# Mutating a nanobody against Peptidase M15

The target is Peptidase M15: MDNDFLQRLDKARELAGVPFVINSGFRCAKHNKKIGGVPNSAHLRGLAADIAVPDNETRYKILYGLIKAGFRRIGIAKNFIHTDIDIVTKPYPRMWLYY

The starting nanobody, numbered sequentially like the target: EVQLLESGGGLVQAGDSLRLSCAASGRTSSIAVMGWFRQAPGKEREFVAAILSFGDTTYYADSVKGRFTISRDNAKNTVYLQMNSLKPEDTAIYYCAATSIWFISLVGSPGGYSYWGQGTQVTVSS

Computed backbone of the complex, before any changes:
């Protein structure tokens, strides 16, 4: 995992006031391909994390913490929130839904 | 700024049961996971079990599945490891571990945990 990303993620956790469980962080190219990930995934470069969301109260707090820590790319799913700092290759600011 | 204190270790015979406790203090509301590792003499620390601070999700090493049970009491900020059917191979120092940001991919890695207790000795004689 990228050290600058981890430092910002730690700031987000502190601001959110809840613990973070990371379901998907760094993936090597071999593992990413095995599970159907895209070739340029931010997870391959240690620039992304998928944070578990156990309920709606925690979803709000995680989202708050991520925004206040300066994350500009956020994906919202039913049971996790994705964030990354892949601002070289991906558009920002951006928030999207996983259906 | 989380402190962990293990207790309940001791000397037992093969086939016996033992229950370990790990009490957390400090910023306990920030804990994502608590778990147990063990270290036999001359070996690396190895994963035993972990439990998330929310929900009922638990993880076990294959070597202890069906024999060991991890549980928590959130009111006491305490995690328990119930060890049944103990074998001489279970002899080790058992360490409690915790972290505030926890990667599932690092469940079995000591490097995935930020806070550690001082350990409690479990010795299983044949």
């Amino acid at each position: 995992m990228d050290n600058d990303f981890l430092q910002r993620l730690d700031k987000a956790r502190e601001l959110a006031g809840v613990p973070f469980v990371i379901n998907s962080g760094f993936r090597c190219a071999k593992h990413n391909k095995k599970i159907g990930g895209v070739p340029n995934s931010a997870h391959l470069r240690g620039l992304a994390a998928d944070i578990a969301v156990p309920d709606n109260e925690t979803r709000y707090k995680i989202l708050y913490g991520l925004i206040k820590a300066g994350f500009r790319r956020i994906g919202i799913a039913k049971n996790f929130i994705h964030t990354d700092i892949d601002i070289v290759t991906k558009p920002y600011p951006r928030m999207w839904l996983y259906y | 700024e989380v402190q962990l204190l293990e207790s309940g270790g001791g000397l037992v015979q093969a086939g016996d049961s033992l229950r370990l406790s790990c009490a957390a203090s400090g910023r306990t509301s920030s804990i994502a996971v608590m778990g147990w590792f063990r270290q036999a003499p001359g070996k690396e620390r190895e994963f035993v079990a972990a439990i998330l601070s929310f929900g009922d999700t638990t993880y076990y090493a294959d070597s202890v599945k069906g024999r060991f049970t991890i549980s928590r009491d959130n009111a006491k900020n305490t995690v328990y490891l119930q060890m049944n059917s103990l074998k001489p191979e279970d002899t080790a120092i058992y360490y409690c571990a915790a972290t505030s940001i926890w990667f599932i991919s690092l469940v079995g890695s000591p490097g995935g945990y930020s806070y550690w207790g001082q350990g409690t000795q479990v010795t299983v004689s044949s």

Every structure and outcome here is a model's prediction, not a laboratory measurement.

## The CDR3 and CDR2 loops

Round 1. Does mutating the binder's tryptophan 102 to tyrosine make it a worse binder than the reference, the best design so far?

Prediction: Yes, it binds worse. Trp102, in CDR3, forms backbone hydrogen bonds with the target's strand residues Phe20 and Ile22 and rests against Val21. With tyrosine, the model cannot place the binder reliably, so the starting design remains the reference.

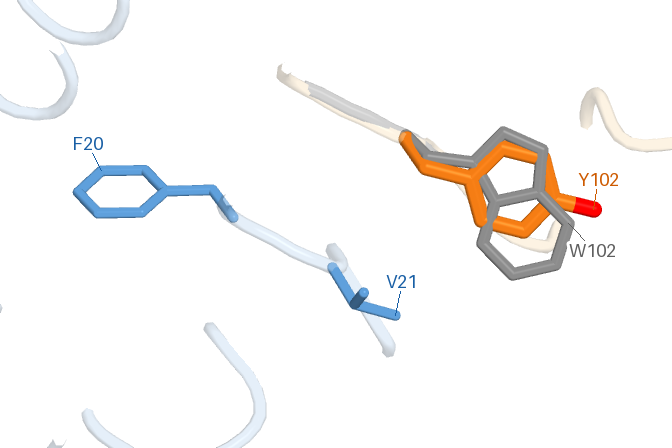
Tryptophan 102 to tyrosine beside Phe20 and Val21, with the old side chain gray, the new one orange and target residues blue. Dashes in these pictures mark polar contacts in a single prediction; the text counts only contacts that most of the models share.

Round 2. Does changing isoleucine 101 to tyrosine compromise binding?

Prediction: Yes, severely. Ile101 sits between the target's helix (Leu9, Asp10, Arg13) and strand (Phe20, Ile22). Tyrosine yields no dependable pose, perhaps because its rigid ring cannot fit that space.

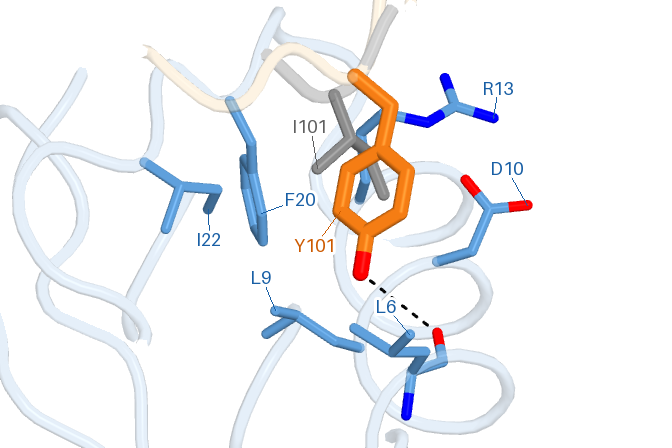
Isoleucine 101 to tyrosine among the target's Leu9, Asp10, Arg13, Phe20 and Ile22.

Round 3. Is the interaction likely to be reinforced by leucine 52 to methionine, in CDR2?

Prediction: No, it is likely left as is. Both hydrophobic side chains lean on the target's Val21. A salt bridge appears between the binder's Arg27 and the target's Glu14, but brings no evident gain. Leucine stays.

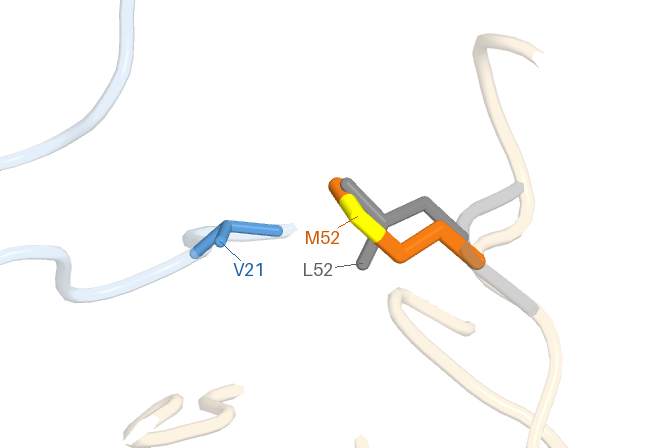
Leucine 52 to methionine beside the target's Val21.

Round 4. How does phenylalanine 103 to glycine affect the thermodynamic favourability of binding?

Prediction: It drops sharply. Phe103, in CDR3, covers a hydrophobic patch formed by the target's Met1, Leu6 and Ile22. Glycine leaves the binder without a convincing placement, plausibly because it removes that cover and loosens the loop.

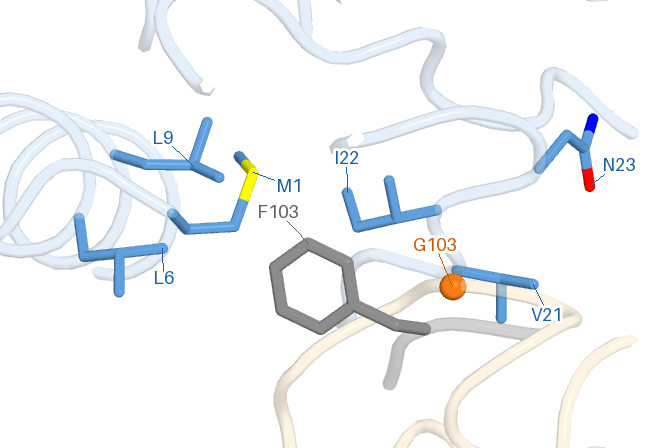
Phenylalanine 103 to glycine, laid onto the earlier design's pose, near the target's Met1, Leu6 and Ile22.

Round 5. Should we worry that serine 100 to proline might harm binding?

Prediction: Yes, binding worsens. Like Ser100, proline touches the target's Arg13 and keeps a backbone hydrogen bond with Phe20, so the contacts do not explain the loss. Its ring may constrain CDR3 unfavourably.

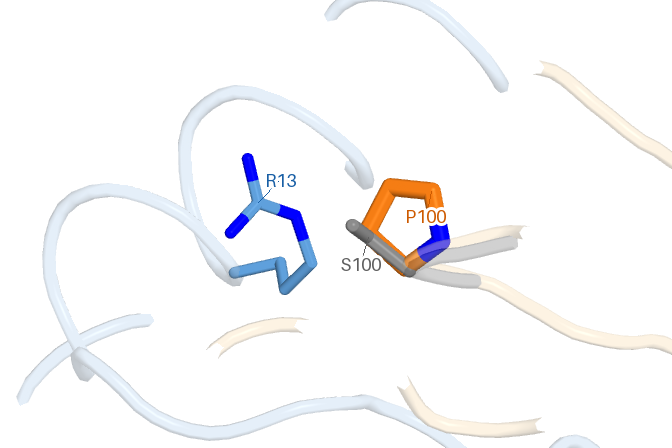
Serine 100 to proline beside the target's Arg13.

Round 6. What does isoleucine 101 to tryptophan do to binding?

Prediction: It weakens binding greatly. Isoleucine's snug position between helix and strand gives way to an uncertain pose. Together with tyrosine, this suggests that the site has little room for a large, flat side chain.

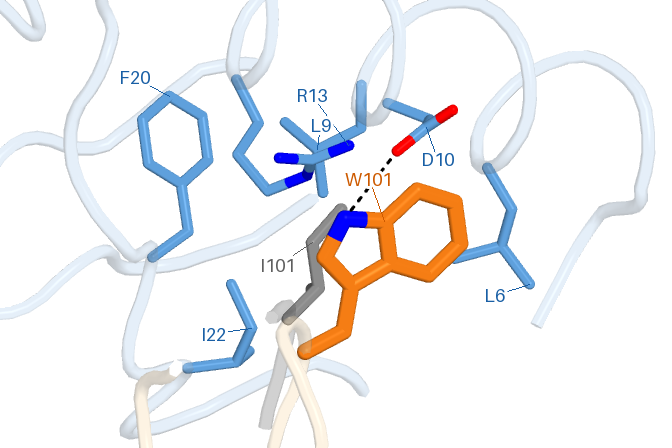
Isoleucine 101 to tryptophan among the target's Leu9, Asp10, Arg13, Phe20 and Ile22.

Round 7. Is the nanobody a worse binder than the reference after serine 53 to proline?

Prediction: Yes, it binds worse. Ser53 only grazes the target's Pro19, yet the variant has no reliable pose. So faint a contact explains little, and proline may instead distort CDR2, shifting the binder's neighbouring Leu52 and Phe54.

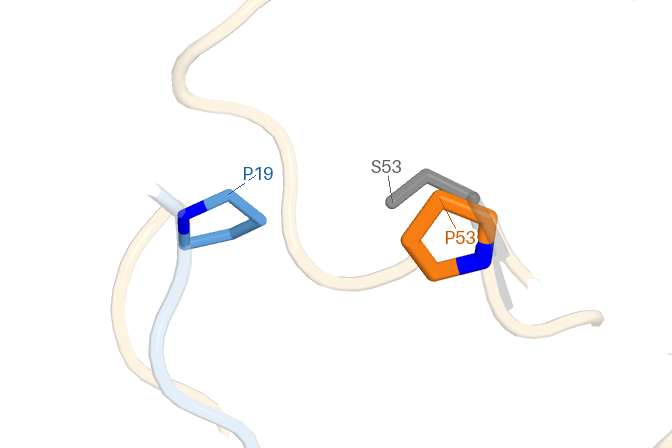
Serine 53 to proline near the target's Pro19.

## CDR3 along the target's helix and strand

Round 8. Is binding compromised by isoleucine 101 to methionine?

Prediction: No, it is strengthened. Methionine keeps the contacts with the target's Leu9, Asp10, Phe20 and Ile22 but lets go of Arg13, while the binder's Ile104 now packs against Ile22. A flexible, unbranched hydrophobic chain may settle more easily between helix and strand. The Met101 design becomes the reference.

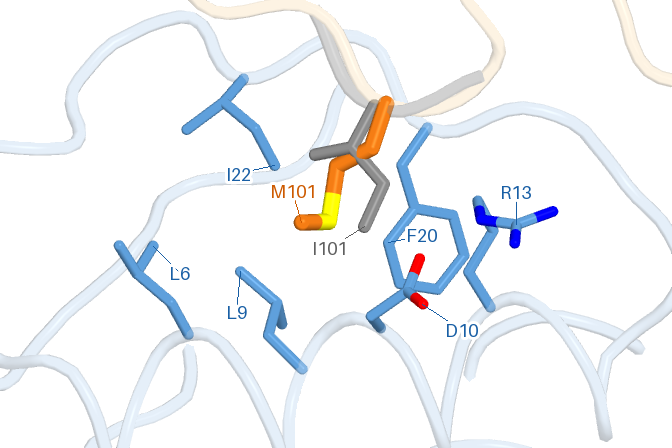
Isoleucine 101 to methionine among the target's Leu9, Asp10, Arg13, Phe20 and Ile22.

Round 9. Is serine 100 to glutamate likely to reinforce the interaction?

Prediction: No, it likely makes little difference. A negative charge beside the target's Arg13 could form a salt bridge, but none appears. Glutamate simply reproduces serine's contact with Arg13 and its backbone bond with Phe20, and serine stays.

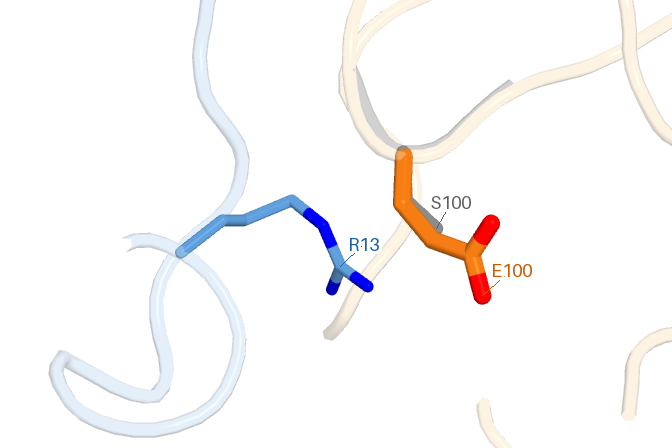
Serine 100 to glutamate beside the target's Arg13.

Round 10. What happens to the favourability of binding with methionine 101 to phenylalanine?

Prediction: It falls steeply. Phenylalanine touches all of methionine's target partners and Arg13 too, but touching more does not mean fitting better. Since this ring has no polar group, shape is probably what it shares with tyrosine and tryptophan as a handicap here.

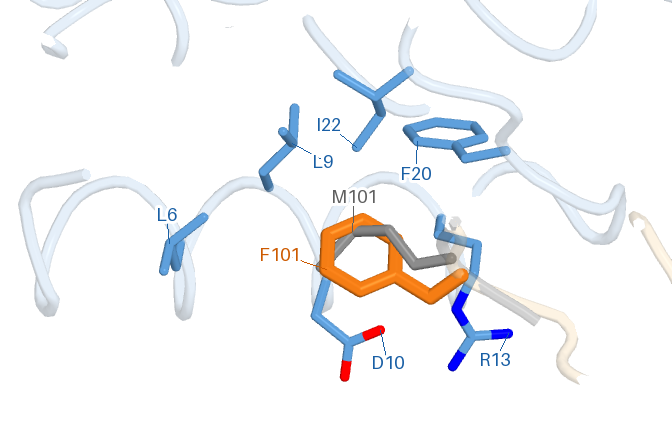
Methionine 101 to phenylalanine among the target's Leu9, Asp10, Arg13, Phe20 and Ile22.

Round 11. With Met101 in place, should we fear that tryptophan 102 to tyrosine might wreck binding?

Prediction: Yes, binding becomes far worse. This time there is a pose to inspect: the backbone bonds to the target's Phe20 and Ile22 survive, but the packing against Val21 disappears. That suggests strand pairing needs support from side-chain contact at this position.

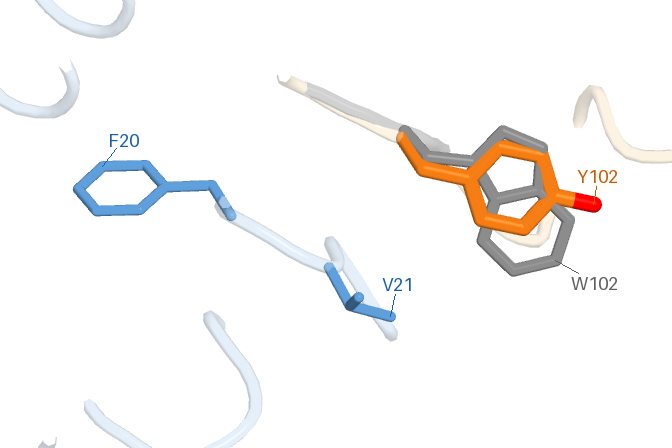
Tryptophan 102 to tyrosine beside the target's Phe20 and Val21.

Round 12. What does phenylalanine 103 to lysine do to binding?

Prediction: It weakens binding drastically, and no trustworthy pose emerges. The target's Met1, Leu6 and Ile22, against which the ring lies, have nonpolar side chains. They would offer lysine's charge little compensation for leaving water.

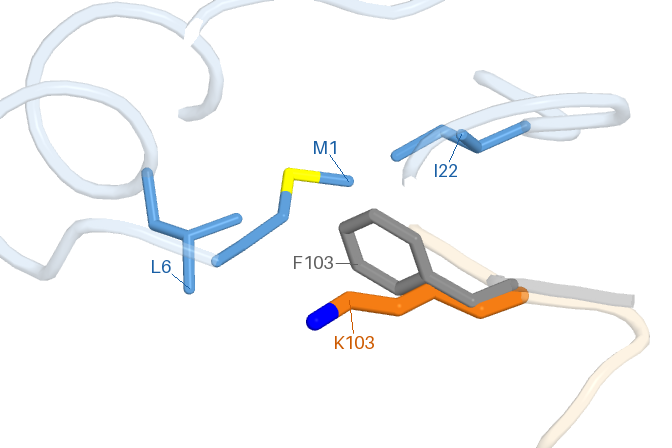
Phenylalanine 103 to lysine near the target's Met1, Leu6 and Ile22.

Round 13. Does methionine 101 to threonine leave us with a worse binder than the reference?

Prediction: Yes, it binds worse. Threonine still touches the target's Leu9 and Phe20 and forms a hydrogen bond to Asp10, but no longer reaches Ile22. Elsewhere, the binder's Ala32 gains contact with the target's Pro19. These gains apparently cannot repay the lost hydrophobic filling.

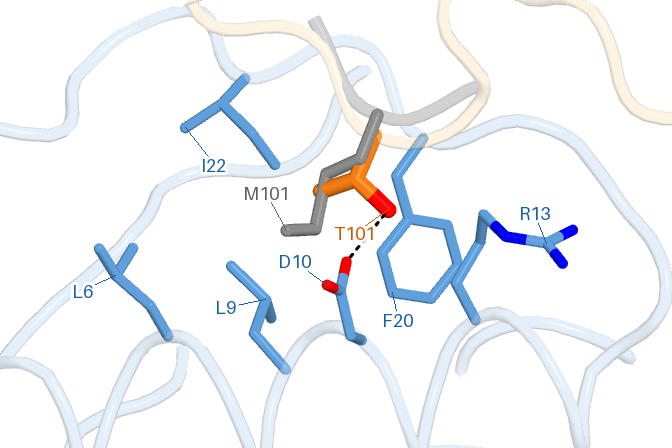
Methionine 101 to threonine among the target's Leu9, Asp10, Phe20 and Ile22.

Round 14. Does phenylalanine 103 to valine compromise binding?

Prediction: Yes, binding is compromised. Valine holds on to the target's Met1 and Ile22 but loses Leu6. It suffers less than glycine or lysine, which suggests that hydrophobic character helps even when the side chain covers too little.

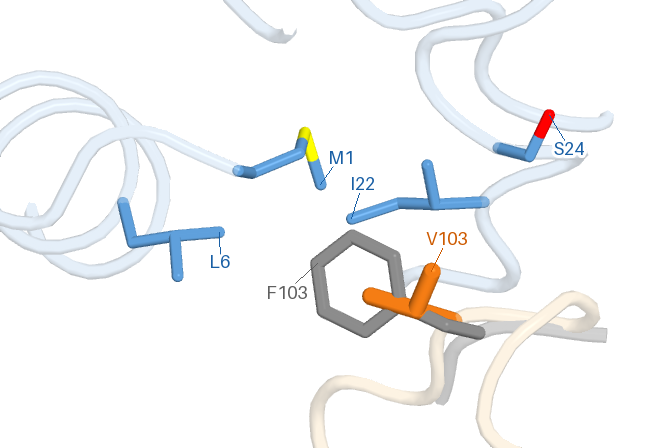
Phenylalanine 103 to valine near the target's Met1, Leu6, Ile22 and Ser24.

Round 15. Is the interaction likely to be reinforced by phenylalanine 103 to isoleucine?

Prediction: No, it is likely undermined. Although larger than valine, isoleucine retains only the target's Ile22, losing both Met1 and Leu6. The breadth and reach of the ring seem to be what spans this patch, and Phe103 stays.

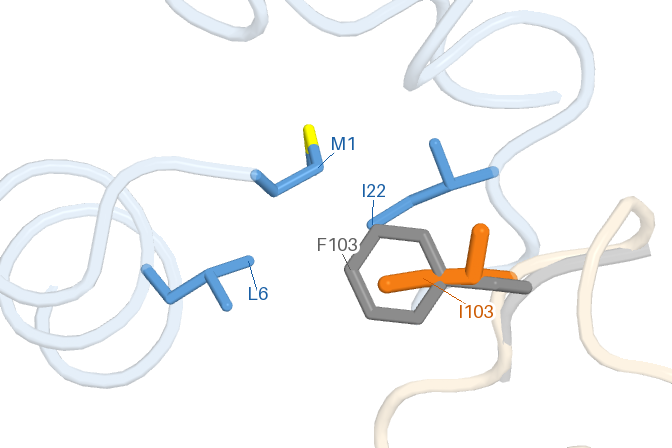
Phenylalanine 103 to isoleucine near the target's Met1, Leu6 and Ile22.

Round 16. How is the favourability of binding affected by tryptophan 102 to isoleucine?

Prediction: It goes up. Isoleucine preserves the backbone bonds to the target's Phe20 and Ile22 and, unlike tyrosine, the packing against Val21. Elsewhere, the binder's Ala32 gains contact with Pro19, while its Ile104 stops packing on Ile22.

The contacts alone do not account for the gain. Side chains branched at the beta carbon favour an extended backbone, so isoleucine may steady the strand pairing while still covering Val21. The design with Met101 and Ile102 becomes the reference.

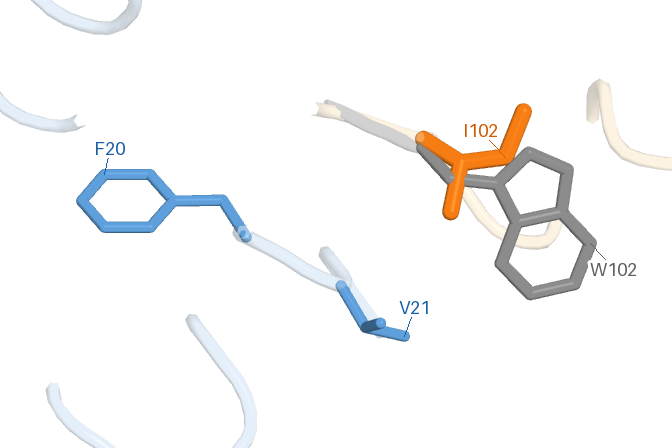
Tryptophan 102 to isoleucine beside the target's Phe20 and Val21.

Round 17. Now that Ile102 is present, is serine 100 to glutamate a cause for worry?

Prediction: No, it seems to leave binding alone. Either residue touches the target's Arg13 and bonds to Phe20 through the backbone, and again no salt bridge forms. Serine is kept.

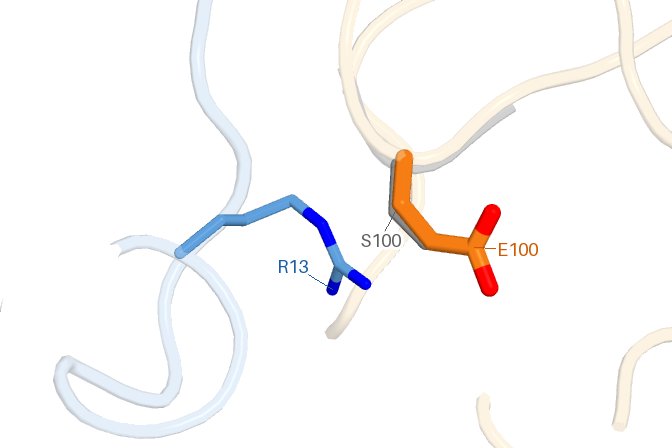
Serine 100 to glutamate next to the target's Arg13.

## CDR2 around the target's Val21

Round 18. What does the binder's phenylalanine 54 to isoleucine do to binding?

Prediction: Nothing notable, as binding holds steady. Phe54 lies against the target's Val21, Ala52 and Pro54. Isoleucine keeps Val21 and Pro54 but loses Ala52, and the binder's Leu52 slips off Val21. A smaller hydrophobic group appears sufficient, though without a gain Phe54 stays.

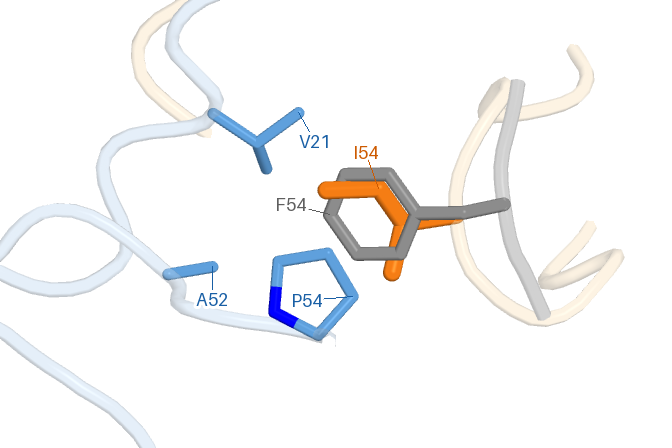
Phenylalanine 54 to isoleucine near the target's Val21, Ala52 and Pro54.

Round 19. After phenylalanine 54 to aspartate, is the nanobody a worse binder than the reference?

Prediction: Yes, it binds worse. Aspartate makes no lasting contact with the target, and the binder's Leu52 again leaves Val21. Because isoleucine tolerates that same Leu52 change, the likelier cause is a short, charged side chain abandoning a nonpolar surface. The reference is unchanged.

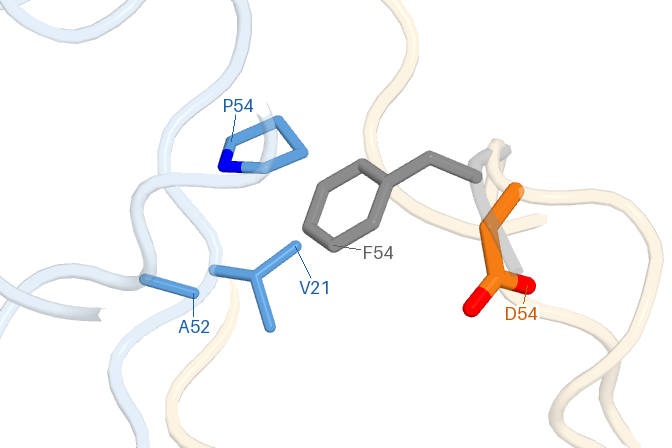
Phenylalanine 54 to aspartate near the target's Val21, Ala52 and Pro54.

## The whole interface

The best design carries isoleucine 101 to methionine and tryptophan 102 to isoleucine. It is predicted to bind far better than the starting nanobody, with moderate confidence in the modelled interface.

Its sequence is: EVQLLESGGGLVQAGDSLRLSCAASGRTSSIAVMGWFRQAPGKEREFVAAILSFGDTTYYADSVKGRFTISRDNAKNTVYLQMNSLKPEDTAIYYCAATSMIFISLVGSPGGYSYWGQGTQVTVSS

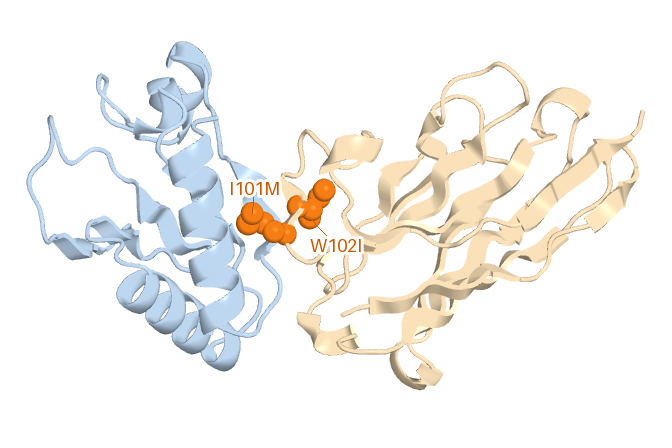
The whole final complex, with the target pale blue, the binder pale orange and the mutated Met101 and Ile102 side chains as orange spheres.

The predictions favour a CDR3 that pairs with the target's strand, through backbone hydrogen bonds from binder positions 100, 102 and 104 to Phe20 and Ile22, with hydrophobic side chains packed around that pairing.

Each binder position has its own preference. At 101, flexible methionine does best between helix and strand, while aromatic rings do very poorly and small, polar threonine also loses ground. At 102, the predictions favour isoleucine against the target's Val21, ahead of tryptophan, with tyrosine to be avoided. At 103, they favour phenylalanine's broad ring over the target's Met1, Leu6 and Ile22, and disfavour smaller hydrophobic residues and especially glycine or lysine. Ile104 lies against the target's Val21 and Asn23, but no alternative is tested.

Around this core there is more freedom: serine or glutamate at binder position 100, leucine or methionine at 52, and phenylalanine or isoleucine at 54. The predictions argue against aspartate at 54 and against proline at 53 or 100.